Researcher: The target is a response regulatory domain-containing protein from Candidatus Schekmanbacteria.

Target sequence: MEEKKSVLIVEDDDLYRDFLIKYFTKRSFEVTAVQNGLEGFNEVEKKEFDLVLTDIRMPVMDGIEFLKKLKDNNKTPKVVVLTAYGEMNSYVKVLNLGAFDYLHKPVDINELSAVVDKILGL

Starting nanobody sequence: QVQLQESGGGLVQPGGSLRLSCAASGSTSSIDLMGWYRQAPGKQRELVAAIFTDGVAYYADSVKGRFTISRDNAKNTVYLQMNSLKPEDTAVYYCTADLDLGLNLYWGQGTQVTVSS

Predicted complex (target, then binder):
């Protein structure tokens, strides 16, 4: 019996967040979705996630601050960062903060599928 | 099998509008996600917009607020309304139908959109 994987989606854009919820639900994930890094950190404190998908630019707490807070509190979930083209310095920072991987926006569905398969061990 | 036929491309002035259409035929009952990618000369192909059967949609940041994706499930047709067009929107636009969330993706032949004075 295969264990259902869990994902935390940290995304402030309502339409994109809804799209990702539907994508991961259809991929049989247990989905939790929040709007900023502070809410994301609070959820990571409550339980472990197999995947955390976070944007960099967000209000309240951005993705860099979020990753830093995870690291400072010894939280080590697999974090995949969504980065815009031209944010090259930011994604280097997130990799140095221990991010598992990154995807360029706009996210190619094939690339998203490949990252999910990597997490599932496929 | 699924076949995709795009239409509606062309030449338009900056600030203008175009509406792209893509009709799907064949084994269409299993199509859940349809969308549009584009590829500009010398650039990588990028997702522009995608929409599930129930209307949940995604837009690339570069087109958000200017483009609207919609679909007519009875006609198996997806539309891309493109407003406030800019020269950087110039590309070949490809319709896609996704039967398995990125694992079984069908592509149309592409339609040229050119935004130029």
């Amino acid at each position: 019996m295969e264990e259902k994987k869990s994902v935390l989606i940290v995304e402030d854009d309502d339409l994109y967040r809804d799209f990702l919820i539907k994508y991961f639900t259809k991929r049989s994930f247990e989905v939790t979705a929040v709007q900023n890094g502070l809410e994301g950190f609070n959820e990571v404190e409550k339980k472990e996630f197999d995947l955390v998908l976070t944007d960099i630019r967000m209000p309240v707490m951005d993705g860099i601050e979020f990753l830093k807070k995870l690291k400072d509190n010894n939280k080590t979930p697999k974090v995949v960062v969504l980065t815009a083209y031209g944010e090259m310095n930011s994604y280097v920072k997130v990799l140095n903060l221990g991010a598992f991987d990154y995807l360029h926006k706009p996210v190619d569905i094939n690339e998203l599928s490949a990252v999910v398969d990597k997490i599932l061990g496929l | 099998q699924v076949q995709l036929q795009e239409s509606g491309g062309g030449l338009v002035q900056p600030g203008g509008s175009l509406r792209l259409s893509c009709a799907a035929s064949g084994s269409t009952s299993s199509i859940d996600l349809m969308g549009w990618y584009r590829q500009a000369p010398g650039k990588q192909r990028e997702l522009v917009a995608a929409i599930f059967t129930d209307g949940v949609a995604y837009y690339a940041d570069s087109v958000k607020g200017r483009f609207t994706i919609s679909r007519d499930n009875a006609k198996n047709t997806v539309y891309l309304q493109m407003n406030s067009l800019k020269p950087e929107d110039t590309a070949v636009y490809y319709c896609t139908a996704d039967l398995d969330l990125g694992l079984n993706l069908y592509w149309g032949q592409g339609t040229q959109v050119t935004v130029s004075s």

Modeller: Every structure and binding outcome here is a computed prediction, not a measurement.

Researcher: Numbering each chain sequentially, explain what D98N in the binder's CDR3 does to binding. What does Asp98 touch?

Modeller: The starting design has no reliable placement on the target, so no contacts can be assigned. The replacement impairs predicted binding. Removing the charge leaves the placement uncertain, so contacts offer no explanation, and the start remains the running best.

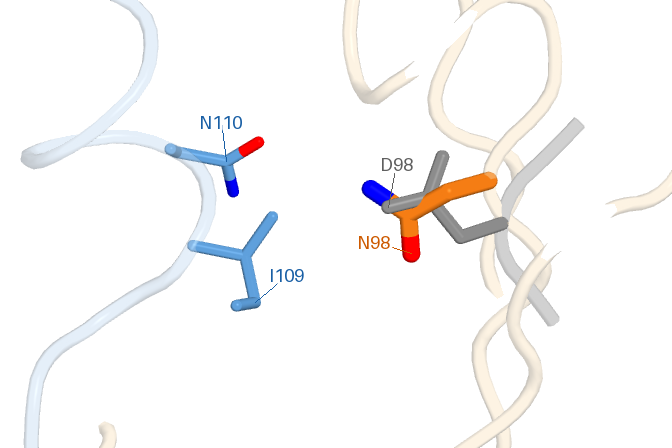
D98N near target Ile109 and Asn110, with the old side chain gray, the new one orange and target residues blue. Each close-up shows one of several predicted models, with close polar atoms joined by dashes; the text goes by what most predictions agree on, which may be fewer bonds.

Researcher: Suppose Y58M were introduced in CDR2, where Tyr58 likewise has no assignable partners. What would happen to binding?

Modeller: It would likely improve greatly. The binder now settles into a defined position, with Met58 against the target's Tyr16 and Phe19. A flexible, nonpolar chain may fit these helical aromatics better than a rigid ring does. This mutant becomes the running best.

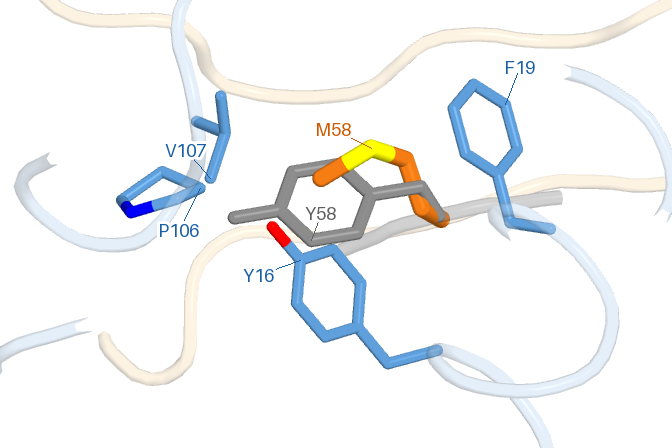
Y58M with target Tyr16, Phe19, Pro106 and Val107.

Researcher: Next door, the binder's Ala57 grazes target Leu15 and Phe19. If A57P were the only difference from the running best, would binding remain the same?

Modeller: No, it is predicted to decrease. Proline grazes the same residues, while binder Val56 gains contact with target Asp18 and binder Asp61 loses its like-charge proximity to target Asp13. Neither shift explains the decline, though proline may constrain the backbone unfavorably.

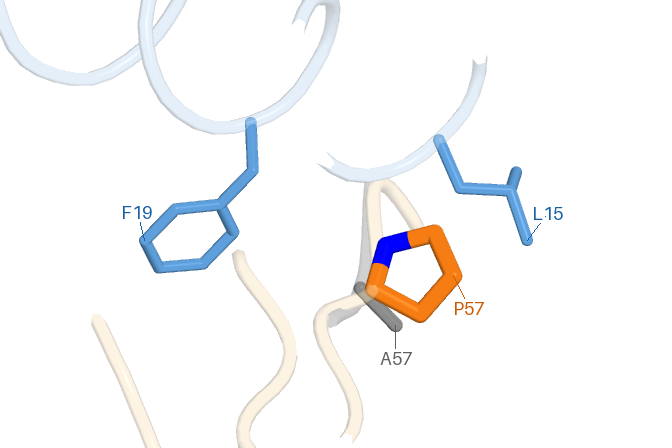
A57P with target Leu15 and Phe19.

Researcher: Does the A57T mutant, changing that same lightly touching alanine, retain less affinity than the running best?

Modeller: Yes, it is predicted to retain less. Threonine also only brushes target Leu15 and Phe19. Both larger residues add bulk without adding contact, which suggests that a small side chain suits this spot. Ala57 stays.

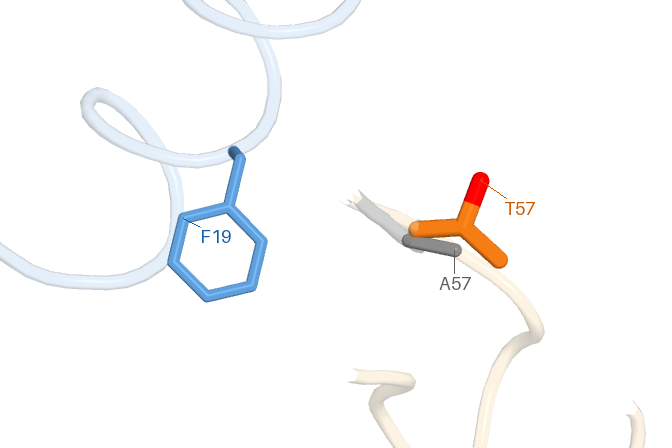
A57T with target Phe19.

Researcher: Explain what M58V does to binding, given that the binder's Met58 rests against target Tyr16 and Phe19.

Modeller: It impairs predicted binding. Valine meets both rings, but the binder's framework Tyr37 loses a hydrogen bond to target Asp108. The shorter, branched side chain may seat the binder a little differently, so being nonpolar seems insufficient here. Met58 stays.

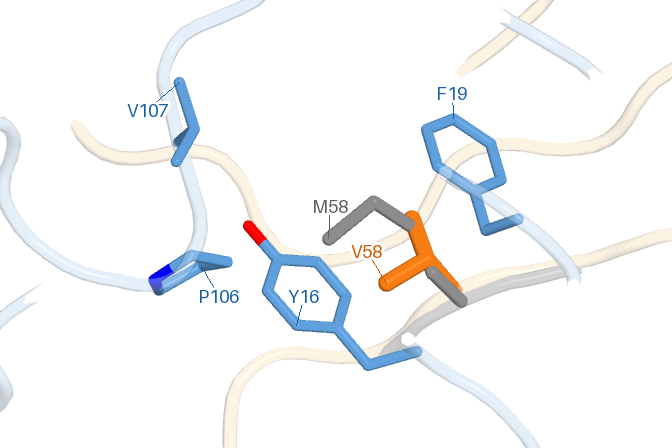
M58V with target Tyr16, Phe19, Pro106 and Val107.

Researcher: Suppose V56I+L105I were introduced. Val56 in CDR2 lies against target Phe19 and Lys22, and Leu105 in CDR3 skims target Asn110. What would happen?

Modeller: Binding would likely improve. Ile56 keeps both partners and also reaches target Asp18, while Ile105 still only skims Asn110. Binder Asp54 stops nestling against Lys22. Isoleucine's extra carbon at 56 may cover the helix better, but neither replacement is tested alone, so credit cannot be divided. Both enter the running best.

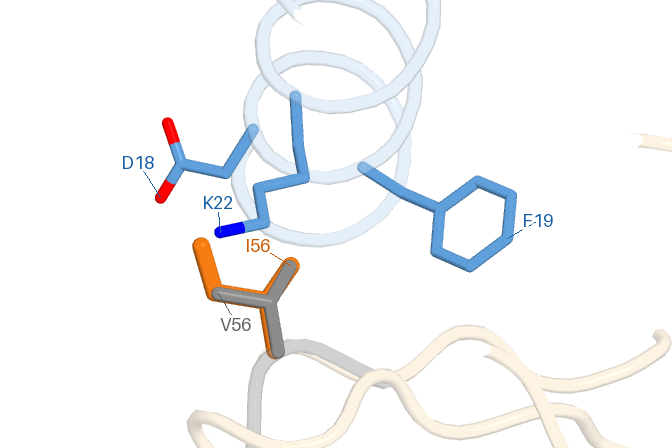
V56I with target Asp18, Phe19 and Lys22.

Researcher: The binder's Asp98 now lightly touches target Ile109. If D98Y were the only difference from the running best, would binding remain the same?

Modeller: No, predicted binding would fall sharply. Tyr98 presses against Ile109, and binder Phe52 and Asp54 gain contact with target Tyr23 and Lys22, respectively. These gains do not explain the loss. Since asparagine also fares worse, the aspartate's charge may matter, and it is kept.

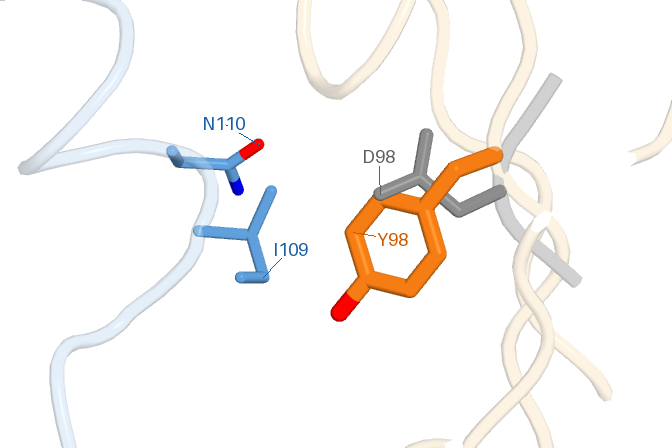
D98Y with target Ile109 and Asn110.

Researcher: Asp32 in CDR1 lies against target Lys26 and forms a salt bridge with it, while Asp54 in CDR2 bridges to target Lys22. Does the D32P+D54F mutant retain less affinity?

Modeller: Yes, far less is predicted, and the binder no longer has a dependable placement. Neither new residue can pair with a lysine's positive charge, which is a plausible cause, although this mutant cannot show which replacement is responsible. Both aspartates stay.

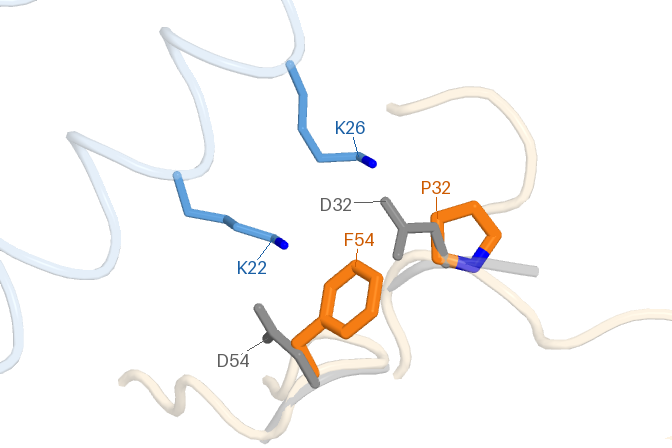
D32P+D54F laid onto the earlier design's pose, with target Lys22 and Lys26.

Researcher: Explain what F52M does to binding. The binder's Phe52, in CDR2, contacts target Phe19, Lys22 and Lys26.

Modeller: It severely impairs predicted binding and leaves the docking uncertain. A broad, flat ring can lie against both another aromatic and the carbon stems of lysines, and methionine probably cannot supply that surface. Phe52 is retained.

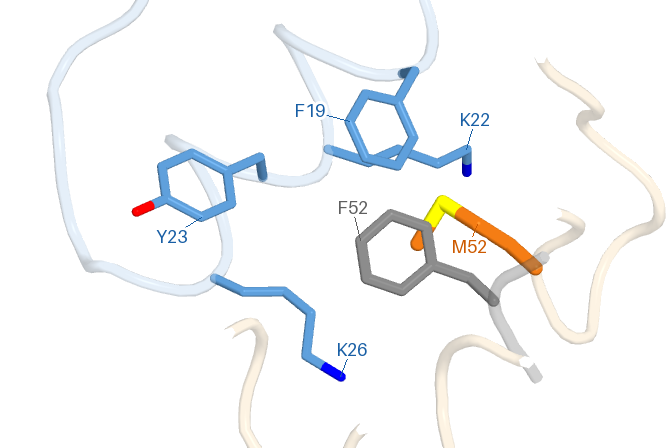
F52M with target Phe19, Lys22, Tyr23 and Lys26.

Researcher: Suppose F52L+I56K were introduced, replacing that ring along with the isoleucine that touches target Asp18, Phe19 and Lys22. What would happen?

Modeller: Binding would probably weaken greatly, again with no trustworthy placement. Leucine, like methionine, lacks the ring, and Lys56 could bring positive charge close to target Lys22. Either or both may be responsible, and the running best stands.

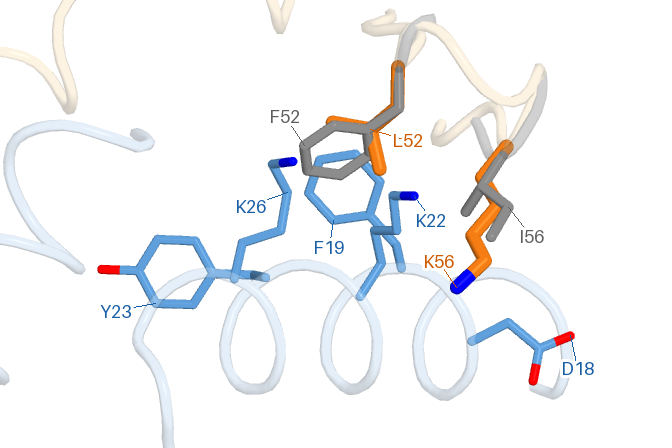
F52L+I56K laid onto the earlier design's pose, with target Asp18, Phe19, Lys22, Tyr23 and Lys26.

Researcher: If I56L were the only difference, putting an isomer where Ile56 meets target Asp18, Phe19 and Lys22, would binding remain the same?

Modeller: No, it is predicted to drop steeply. Leucine keeps Asp18 and Lys22 but loses Phe19. Binder Leu101 also loses a backbone hydrogen bond to target Ser113, while binder Tyr37 gains one to the backbone of target Ile109. Valine and isoleucine both branch at the first side-chain carbon and both touch Phe19, so that shape may be what counts. Ile56 stays.

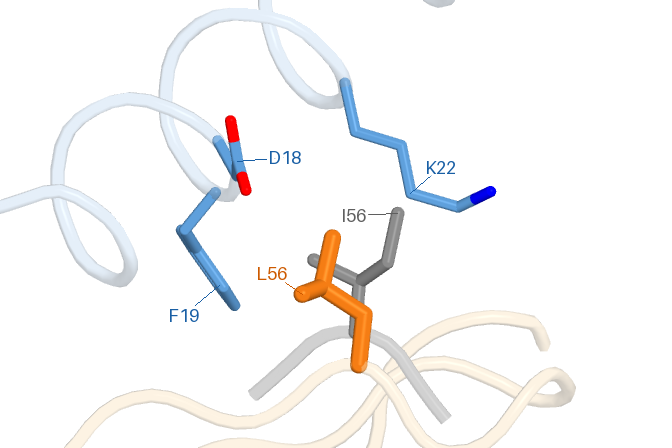
I56L with target Asp18, Phe19 and Lys22.

Researcher: M58Y restores the original tyrosine where Met58 touches target Tyr16 and Phe19. Does this mutant retain less affinity than the running best?

Modeller: Yes, much less is predicted. Tyrosine touches both rings and also target Pro106, and binder Tyr37 gains the hydrogen bond to the Ile109 backbone. The contacts do not account for the decline, but it agrees with the earlier comparison at this position: methionine's flexibility probably fits better, and it is kept.

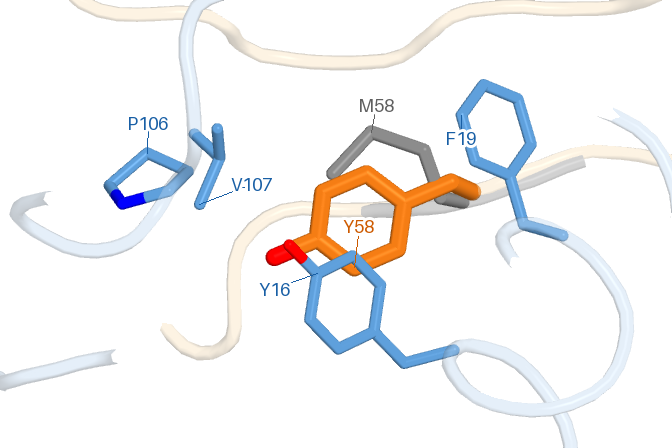
M58Y with target Tyr16, Phe19, Pro106 and Val107.

Researcher: Explain what G102V does to binding. Gly102, in CDR3, makes only glancing contact with target Ile109 and Asn110.

Modeller: It greatly impairs predicted binding. Val102 lies against target Arg27 instead, and the Tyr37 bond to Ile109 and the Phe52 contact with Tyr23 appear again. Glycine permits backbone shapes that valine resists, so the loop may be forced into a less favorable arrangement. Gly102 stays.

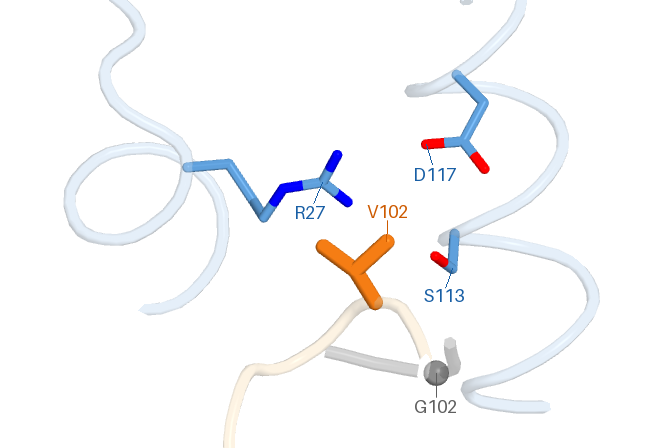
G102V with target Arg27, Ser113 and Asp117, the old binder laid onto the new pose.

Researcher: Suppose D54F were introduced alone, at the binder aspartate that forms a salt bridge with target Lys22. What would happen?

Modeller: Binding would probably weaken greatly, and the binder's position becomes uncertain. This replacement therefore suffices for a collapse like that of D32P+D54F, leaving the effect of D32P unknown. The lost charge pair is the likely reason, though the ring's bulk could contribute. Asp54 is kept.

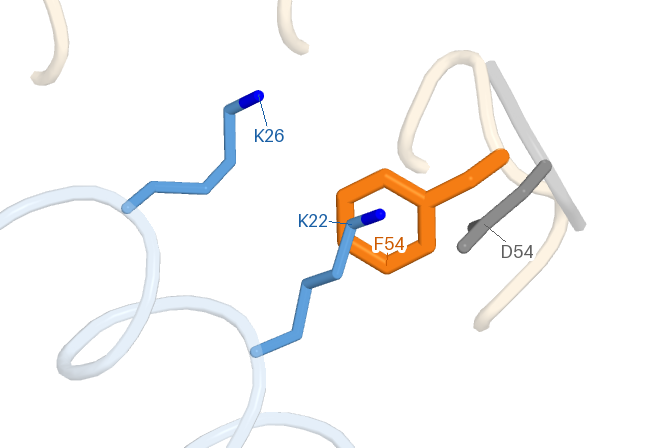
D54F laid onto the earlier design's pose, with target Lys22 and Lys26.

Researcher: Leu103, in CDR3, has no consistent partner on the target. If L103R were the only difference, would binding remain the same?

Modeller: No, it is predicted to increase. Arg103 forms a salt bridge with target Asp117, which apparently outweighs sitting near the like-charged target Arg27. Binder Leu47 gains contact with target Ile109. The Tyr37 bond to Ile109 and the Phe52 contact with Tyr23 also form, but both occur in poorer mutants, so the bridge is the more persuasive explanation. This becomes the running best.

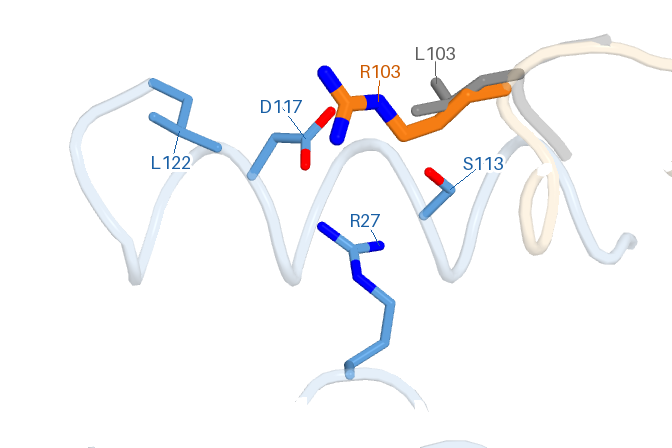
L103R with target Arg27, Ser113, Asp117 and Leu122.

Researcher: Binder Asp54 now both lies against and bridges to target Lys22. Leu101 in CDR3 contacts target Tyr23, Lys26 and Arg27, and its backbone hydrogen-bonds to Tyr23. Does the D54K+L101M mutant retain less affinity?

Modeller: Yes, far less is predicted, and the binder docks differently. Lys54 bridges to target Glu111 and hydrogen-bonds to the backbone of His104 and Pro106. Met101 lies among target Tyr91, Val94, Leu95 and Ala99 through Tyr102. Repulsion from Lys22 may drive the move, but the replacements are not separated. Neither is kept.

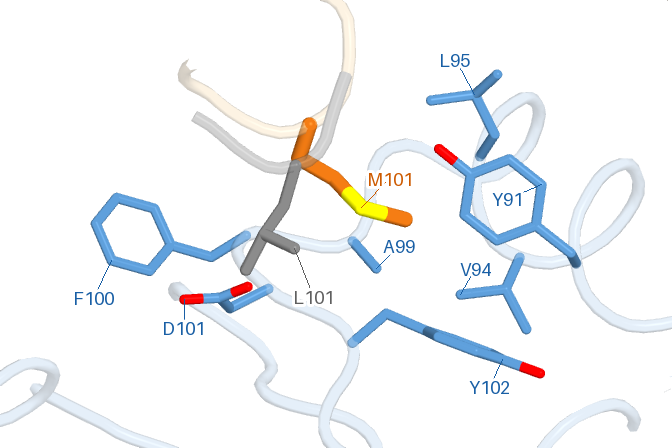
L101M with target Tyr91, Val94, Leu95 and Ala99 through Tyr102, the old binder laid onto the new pose.

Researcher: Which design is best overall?

Modeller: The one carrying V56I+Y58M+L103R+L105I. Its predicted binding is far better than the start's, and its interface is modelled with confidence.

Final sequence: QVQLQESGGGLVQPGGSLRLSCAASGSTSSIDLMGWYRQAPGKQRELVAAIFTDGIAMYADSVKGRFTISRDNAKNTVYLQMNSLKPEDTAVYYCTADLDLGRNIYWGQGTQVTVSS

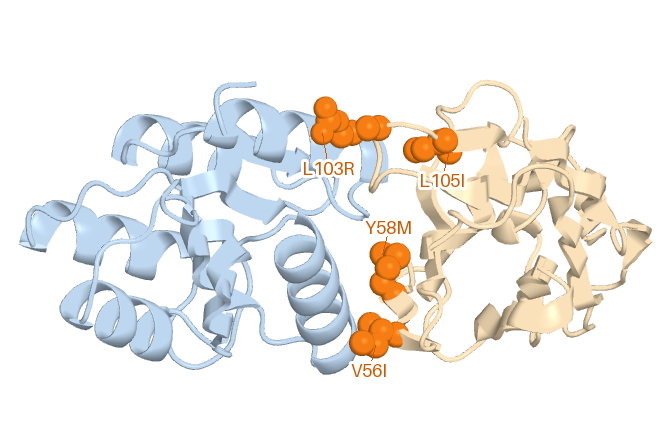
The whole final complex, with the target pale blue, the binder pale orange and side chains that differ from the start as orange spheres.

Researcher: What does this target want from a binder?

Modeller: The predictions favor a close nonpolar fit around target Phe19, using an aromatic ring at binder position 52, isoleucine at 56 and flexible methionine at 58, supported by Leu33 and Ala50. Binder Leu101 covers target Tyr23, Lys26 and Arg27, while framework Tyr37, Leu47 and Ala60 meet the target stretch from Pro106 to Ile109.

Around that core, they favor complementary charges: binder Asp32 and Asp54 facing target Lys26 and Lys22, and binder Arg103 facing target Asp117. Binder Lys64 also pairs with target Asp13, though it is never varied.

They disfavor giving up the ring at 52 or the aspartates at 54 and 98, enlarging Ala57 or Gly102, and placing leucine at 56 or tyrosine or valine at 58. Shape and charge appear to matter more than added contact, since several mutants touch more of the target yet are predicted to bind worse.